# Editing a nanobody against a Thermaerobacter anti-anti-sigma factor

The target was the anti-anti-sigma regulatory factor (antagonist of anti-sigma factor) from Thermaerobacter.

Target sequence: MDDVLQLPAGSGHRLLLNGDLDFERAERIAAALQRYAGGPVVLDLSRCQFIDSTGIGVLVDALRSYAARGIEVTAVRVRPAVFEVLEIVGAVDVFGRGLFEIVLDEGEDA

Starting nanobody (VHH), numbered sequentially along the chain: QVQLVESGGGMVQPGGSLRLSCAASGFTISGYIMSWVRRAPGKGPEWVSTILLKPDSTYYADSVKGRFTISRDNAKNTLYLQMNSLKPEDTALYYCARLDGDRESGRAFLHWGQGTQVTVSS

Folding the sequences together gives this model.
């Protein structure tokens, strides 16, 4: 069962995290995000109900890595509770509020 | 019992430096995301800086980037904020904060101390 689903989205892809971004999944998700080398990307955390300290690190590292590699992140889709965590720790301020799309429904595989 | 005690504040002239400390007790600081938050007179809280679980994984508000450095000393269970090139706009009560999460509720919250006052005046 894949922790990250890679789905077509325009000229690039939507990387849908298939569950929480937490200590249990963090290493596998980090590796999957690092392997991406395509066009513009949407990071879709709409299935992520909970993010812990390790998970926040994975997300921040991925966003920094994509920026350094010239991969455009067009949106980070998050549920309200995860957005609140990212806001509390300053990630929303640093990466820009407009990058984050707050969603209420879980992401679809299609 | 979790406790965070900030210290090191004071009065400085513009361009000066201060180092804030946050002594933690009741938990091991290396296991948590830690932040500095400040509250200027008559204003709401403003996020300043965060240090993630990896020691060199830090980030800063634009207003302080390049002037402030967050760090921690795990052996002393203490968080630091080195503040250089201080400006009058940096005048605020500075709080150290620990990020907690509750998997059952999915919510996060901050534990923080009483703060330490920094005053930058010409």
């Amino acid at each position: 069962m894949d922790d990250v689903l890679q789905l077509p989205a325009g000229s690039g892809h939507r990387l849908l995290l298939n569950g929480d971004l937490d200590f249990e999944r963090a290493e596998r998700i980090a590796a999957a995000l690092q392997r991406y080398a395509g066009g513009p990307v949407v990071l879709d955390l709409s299935r992520c109900q909970f993010i812990d300290s390790t998970g926040i690190g994975v997300l921040v590292d991925a966003l920094r890595s994509y920026a350094a590699r010239g991969i455009e992140v067009t949106a980070v889709r998050v549920r309200p509770a995860v957005f609140e965590v990212l806001e509390i720790v300053g990630a929303v301020d640093v990466f820009g509020r407009g990058l984050f799309e707050i969603v209420l429904d879980e992401g679809e595989d299609a | 019992q979790v406790q965070l005690v900030e210290s090191g504040g004071g009065m400085v002239q513009p361009g000066g430096s201060l180092r804030l400390s946050c002594a933690a007790s009741g938990f091991t600081i290396s296991g948590y995301i830690m932040s500095w938050v400040r509250r200027a007179p008559g204003k709401g809280p403003e996020w300043v800086s965060t240090i993630l679980l990896k020691p060199d994984s830090t980030y800063y508000a634009d207003s302080v980037k390049g002037r402030f450095t967050i760090s921690r000393d795990n052996a002393k269970n203490t968080l630091y904020l080195q503040m250089n090139s201080l400006k009058p706009e940096d005048t605020a009560l500075y709080y150290c904060a620990r990020l907690d999460g509750d998997r059952e509720s999915g919510r996060a919250f901050l534990h923080w101390g009483q703060g330490t006052q920094v005053t930058v005046s010409s």

Binding outcomes were judged from predicted interfaces, so structures and outcomes alike were computed, not measured.

## CDR2 and the arginines of CDR3

Step 1. Relative to the starting design, which served as the first parent, T58K/R103W made the nanobody a much poorer predicted binder. In the parent, T58 in CDR2 formed a backbone hydrogen bond with target R64, while R103 in CDR3 formed salt bridges with target D20 and D22 and lay against D22 and F50. The variant could not be placed on the target with confidence. Tryptophan cannot supply the charge that paired with the aspartates, and lysine at position 58 would bring a positive charge near target R64. Either edit could have been responsible, and this step did not separate them.

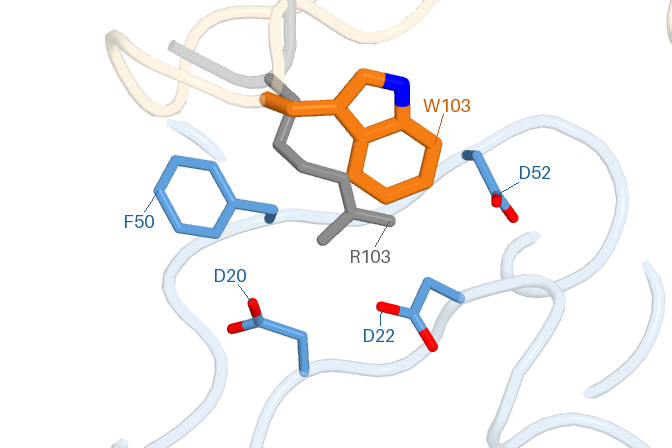
Binder edit R103W is shown with target D20, D22, F50 and D52, with the old side chain in gray, the new one in orange and target residues in blue. Here and below, any dashes link polar atoms that lie close in one sampled model; the description keeps to bonds found in a majority of the models.

Step 2. The R107D variant was predicted to bind less strongly than the parent. Neither the original arginine nor the aspartate at this CDR3 position held a consistent contact with the target, so direct contacts did not explain the result. One possibility is that the charge reversal was unfavorable near acidic target residues such as E84, since charges interact without touching.

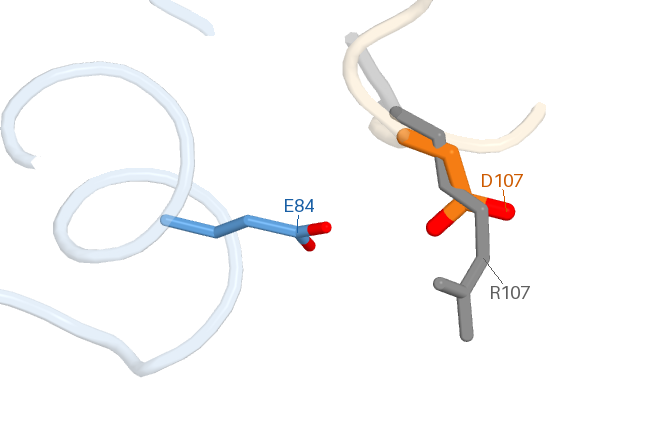
Binder edit R107D is shown with target E84.

Step 3. The Y59T variant was compared with the parent, and its predicted binding was judged far worse. Y59 in CDR2 had formed a hydrogen bond to the backbone of target V89 and rested against V89, G90, A91 and V94. With threonine, no reliable binding arrangement emerged. Threonine retains a hydroxyl group but is much shorter than tyrosine, and it probably could not cover the nonpolar surface that the ring had occupied.

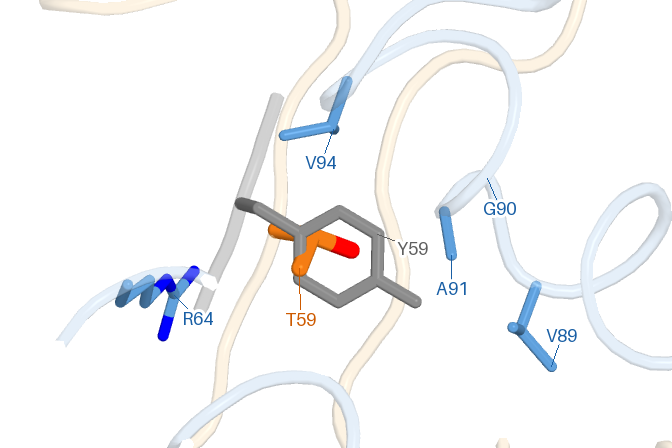
Binder edit Y59T is shown with target R64, V89, G90, A91 and V94.

Step 4. The modelled effect of T50V was to weaken binding greatly. T50 in CDR2 had also been hydrogen-bonded to the backbone of target V89, and the position of the valine variant on the target was uncertain. Valine has nearly the same size and shape as threonine, with a methyl group in place of the hydroxyl. The result therefore suggested that the hydroxyl itself mattered, as would be expected where a polar backbone group needs a partner inside an interface.

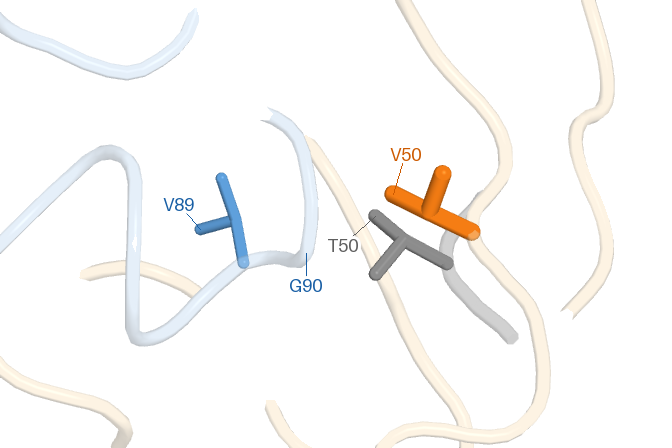
Binder edit T50V is shown with target V89 and G90.

Step 5. When L52V/R107S was evaluated, it was predicted to bind far more weakly than the parent. L52 in CDR2 had made a hydrophobic contact with V60 on a target helix, whereas binder R107 had no stable partner. The variant gave no dependable model of the complex. The shorter, β-branched valine may have failed to reach target V60, although the simultaneous loss of charge at position 107 could have contributed.

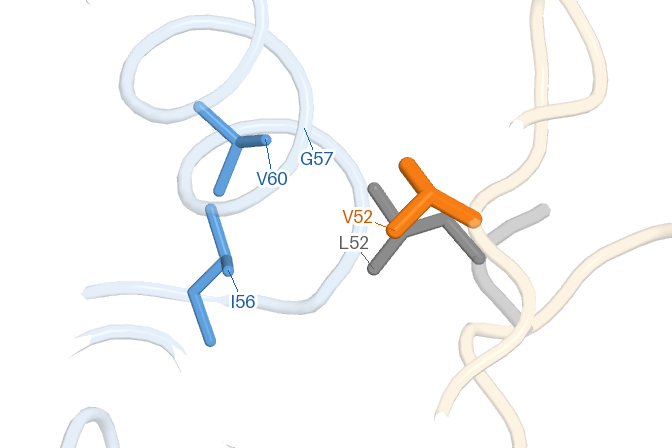
Binder edit L52V is shown with target I56, G57 and V60.

Step 6. Compared with the parent, L52M/R107H made the nanobody a far poorer binder in the predictions. M52 still lay against target V60, and H107 grazed target A81 and E84, where the arginine had made no lasting contact. Elsewhere, binder I33 gained a backbone hydrogen bond to target S53, and binder L99 gained contact with target V85. However, binder T58 lost its backbone hydrogen bond to target R64, and binder Y59 lost both its hydrogen bond and its packing with target V89.

This pattern suggested that CDR2 sat differently on the target, perhaps to accommodate the longer methionine, but the effect could not be assigned to either edit alone. The starting design remained the parent.

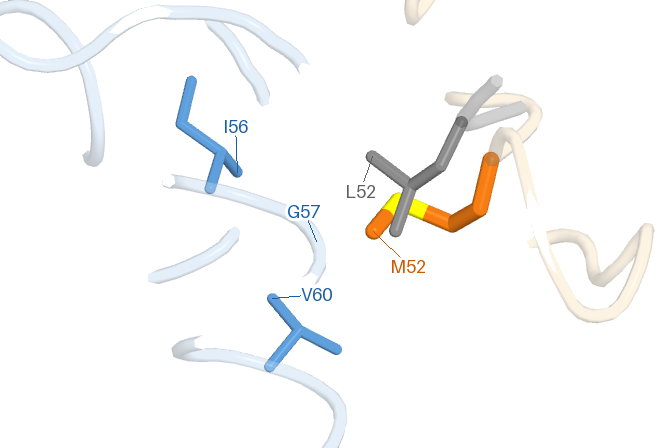
Binder edit L52M is shown with target I56, G57 and V60.

## CDR3 at the I88 helix and the acidic loop

Step 7. The L110W variant was predicted to bind more strongly, and it became the parent. L110 in CDR3 had rested against target I88. Tryptophan kept that contact, extended it to target V89 and added a hydrogen bond to the I88 backbone. An indole offers both a broad nonpolar face and an NH donor, a combination that plausibly suited a site where aliphatic side chains lie beside an accessible backbone carbonyl.

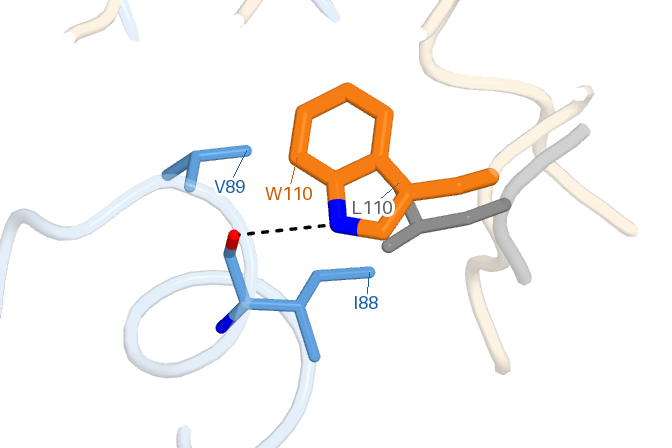
Binder edit L110W is shown with target I88 and V89.

Step 8. The R103H variant was assessed against the new parent, and its computed binding was far worse. Histidine preserved the contact that this CDR3 position made with target F50, but the salt bridges to target D20 and D22 disappeared. Histidine is shorter than arginine and mostly uncharged at neutral pH. Because the F50 contact survived, the loss of charge pairing was the likeliest explanation.

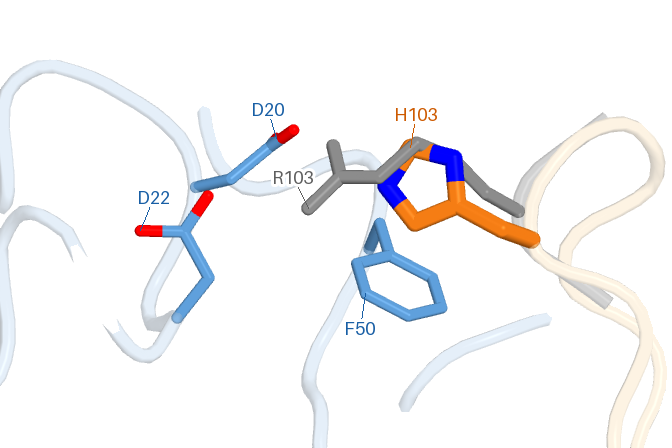
Binder edit R103H is shown with target D20, D22 and F50.

Step 9. The predicted effect of R103N was to weaken binding severely. The parent's arginine had engaged target D20, D22 and F50, whereas the asparagine variant had no well-defined placement on the target. Asparagine can donate hydrogen bonds but has neither the reach nor the charge of arginine. Together with the histidine result, and consistent with the tryptophan in step 1, this implied that the acidic loop favored a long, positively charged side chain.

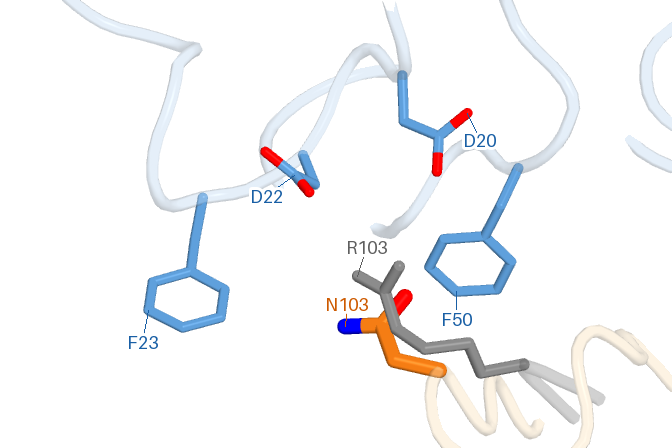
Binder edit R103N is shown with target D20, D22, F23 and F50.

## The nonpolar surface facing CDR2

Step 10. On evaluation, L52S was expected to bind much more weakly than the parent. The leucine had sat against target V60, and without it the complex could not be modelled with confidence. Serine is small and polar, so it probably left that hydrophobic part of the helix uncovered. Unlike steps 5 and 6, this step changed position 52 alone, showing that the prediction was sensitive to it even with binder R107 intact.

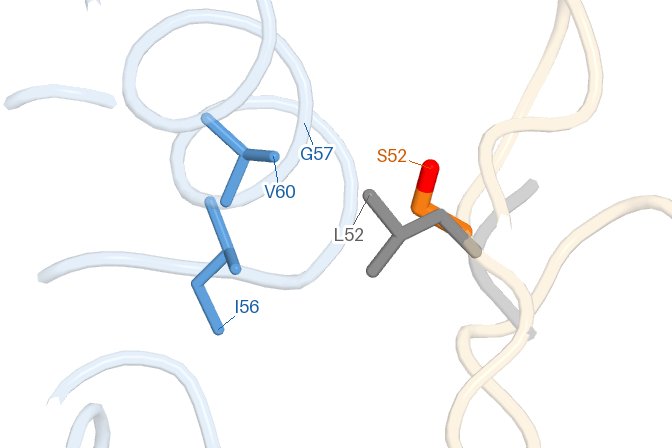
Binder edit L52S is shown with target I56, G57 and V60.

Step 11. Relative to the parent, Y59F gave a roughly equivalent predicted binder, and the edit was not carried forward. In this parent, the tyrosine formed a hydrogen bond to the backbone of target V89 and contacted V89, G90 and V94. Phenylalanine lacked the hydrogen bond and lay against target V60, R64, A91 and V94, while framework residue W47 of the binder lost contact with target D93. The new packing may have offset these losses. Set beside Y59T, the result suggested that the aromatic ring mattered more than the hydroxyl.

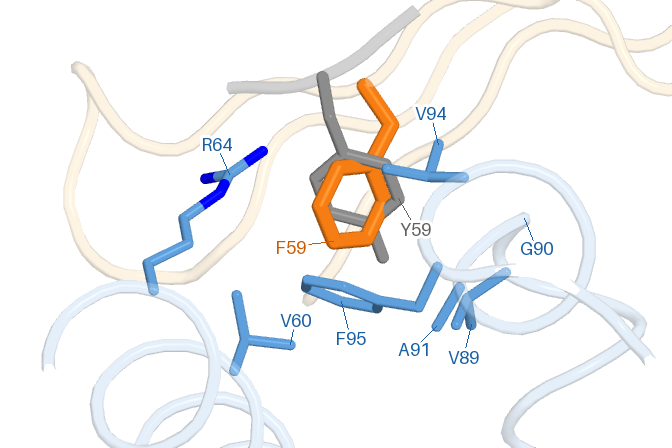
Binder edit Y59F is shown with target V60, R64, V89, G90, A91, V94 and F95.

## The surface around target F50, V85 and V89

Step 12. The A108G/W110L variant was predicted to bind more strongly than the parent and replaced it. Both edits lay in CDR3. A108 had been in contact with target V85, whereas glycine only brushed V85 and I88. Restoring leucine at position 110 kept the contact with target I88 but gave up the tryptophan's hydrogen bond and its contact with target V89.

The contacts at the edited positions thus did not explain the gain. However, the variant differed from the starting design only by A108G, and it outranked a design that had already surpassed the start, so glycine was beneficial alongside L110. Removing the methyl group may have given the loop room or flexibility to settle more favorably. Glycine was not tested together with W110.

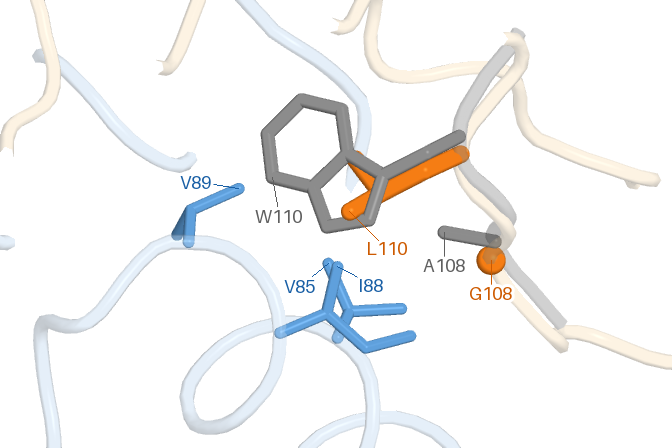
Binder edits A108G/W110L are shown with target V85, I88 and V89.

Step 13. The G108I variant was compared with this parent, and its predicted binding was judged much worse. Isoleucine made direct contact with target V85, which glycine had only skimmed, but the neighboring binder residue R107 lost a salt bridge with target E84. That bridge was present in the parent, although it had not been a steady feature of the starting design. A bulky, β-branched residue probably shifted the loop at a cost that the added hydrophobic contact did not repay. This reading also fitted the earlier preference for glycine over alanine.

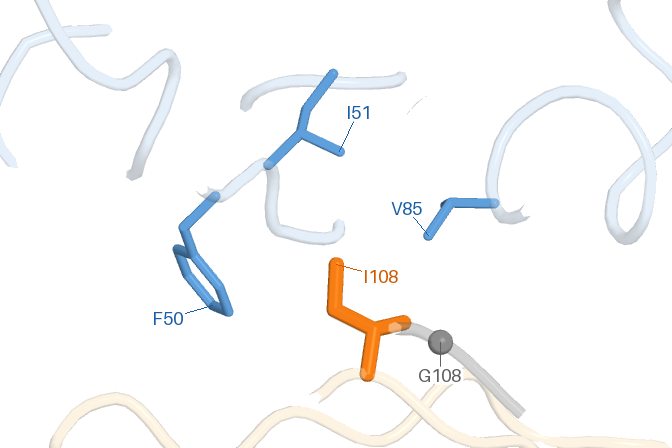
Binder edit G108I is shown with target F50, I51 and V85.

Step 14. The effect of Y59F, now made in the G108 parent, was to leave predicted binding about as it was. The hydrogen bond from this CDR2 position to the backbone of target V89 was again lost. Phenylalanine retained the tyrosine's contacts with target V89, G90, A91 and V94, and also reached V60, R64 and F95. Either aromatic residue therefore appeared acceptable in both backgrounds, and the parent kept its tyrosine.

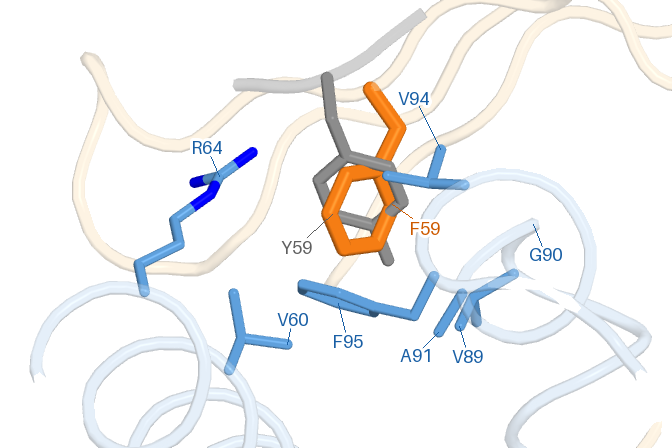
Binder edit Y59F is shown with target V60, R64, V89, G90, A91, V94 and F95.

Step 15. When G101L was evaluated, it was predicted to bind more strongly than the parent, and the edit was carried forward. G101 in CDR3 had made only glancing contact with target F50. Leucine fitted against target F50, D52 and V85, spanning a loop and a helix of the target. It probably filled space that glycine had left empty, burying nonpolar surface on the phenylalanine and valine. The contrast with position 108 showed that glycines in the same loop can respond very differently to added bulk.

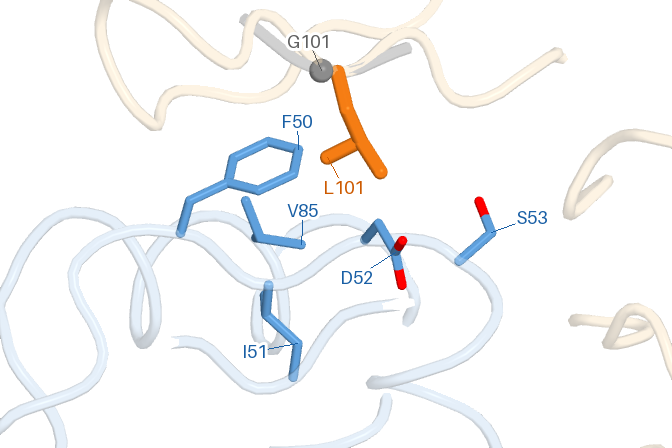
Binder edit G101L is shown with target F50, I51, D52, S53 and V85.

Step 16. Relative to the parent carrying G101L/A108G, S35Y made the nanobody a much poorer predicted binder, and serine was retained. S35 in CDR1 had scarcely reached target V89, whereas tyrosine lay against target I88. No other contact was seen to be lost, so the contacts did not account for the large decline. The ring may have been too bulky for a position close to the body of the nanobody.

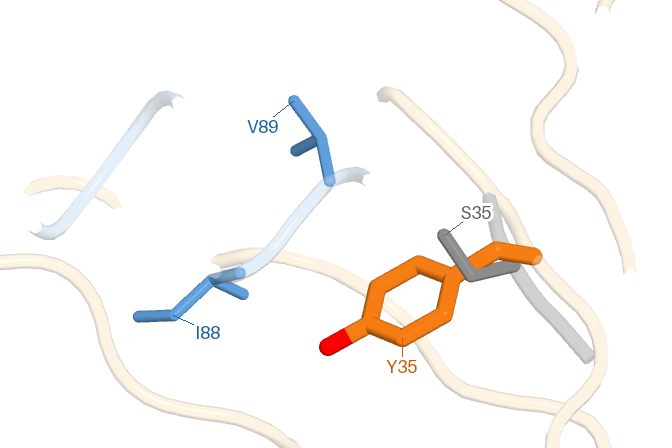
Binder edit S35Y is shown with target I88 and V89.

## The whole interface

The best design overall carried G101L/A108G, with L110W having been adopted and then reversed. Its predicted binding was far better than that of the starting design, and its interface was modelled with confidence.

Final sequence: QVQLVESGGGMVQPGGSLRLSCAASGFTISGYIMSWVRRAPGKGPEWVSTILLKPDSTYYADSVKGRFTISRDNAKNTLYLQMNSLKPEDTALYYCARLDLDRESGRGFLHWGQGTQVTVSS

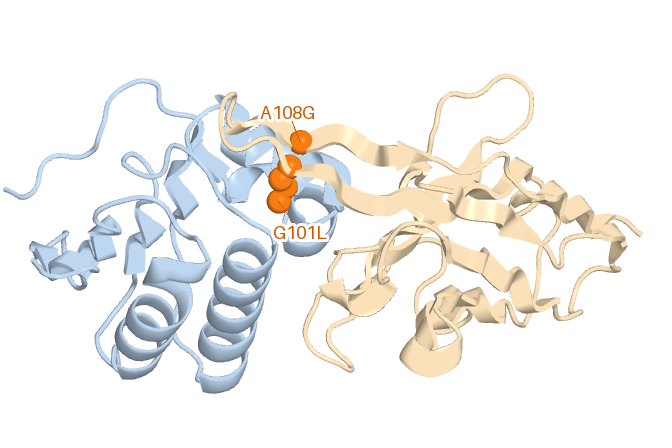
The final complex is shown with the target in pale blue, the binder in pale orange and the side chains that differ from the start as orange spheres.

In CDR2, the predictions favored a hydroxyl-bearing threonine at position 50 for the backbone of target V89, leucine at 52 against target V60, and an aromatic ring at 59, either tyrosine or phenylalanine, over the surface around target V94. Other modelled contacts were not tested individually: binder I33 with target S53 and I56, binder W47 with target V89, G90, D93 and V94, binder L53 with target S53, binder K54 with target D61, binder T58 with target R64, and binder L99 with target V89.

In CDR3, the predictions favored arginine at 103 for target D20 and D22, leucine at 101 between target F50 and V85, and glycine at 108, beside an R107 that paired with target E84. Position 110 presented a hydrophobic side chain to target I88. Tryptophan was preferred there alongside A108, although the best design had leucine.

The predictions disfavored neutral residues at binder position 103, a negative charge at 107, loss of the hydroxyl at 50, small polar residues at 52 or 59, and bulky residues at 35 or 108. They favored added hydrophobic surface where there appeared to be room for it and where the existing salt bridges stayed intact.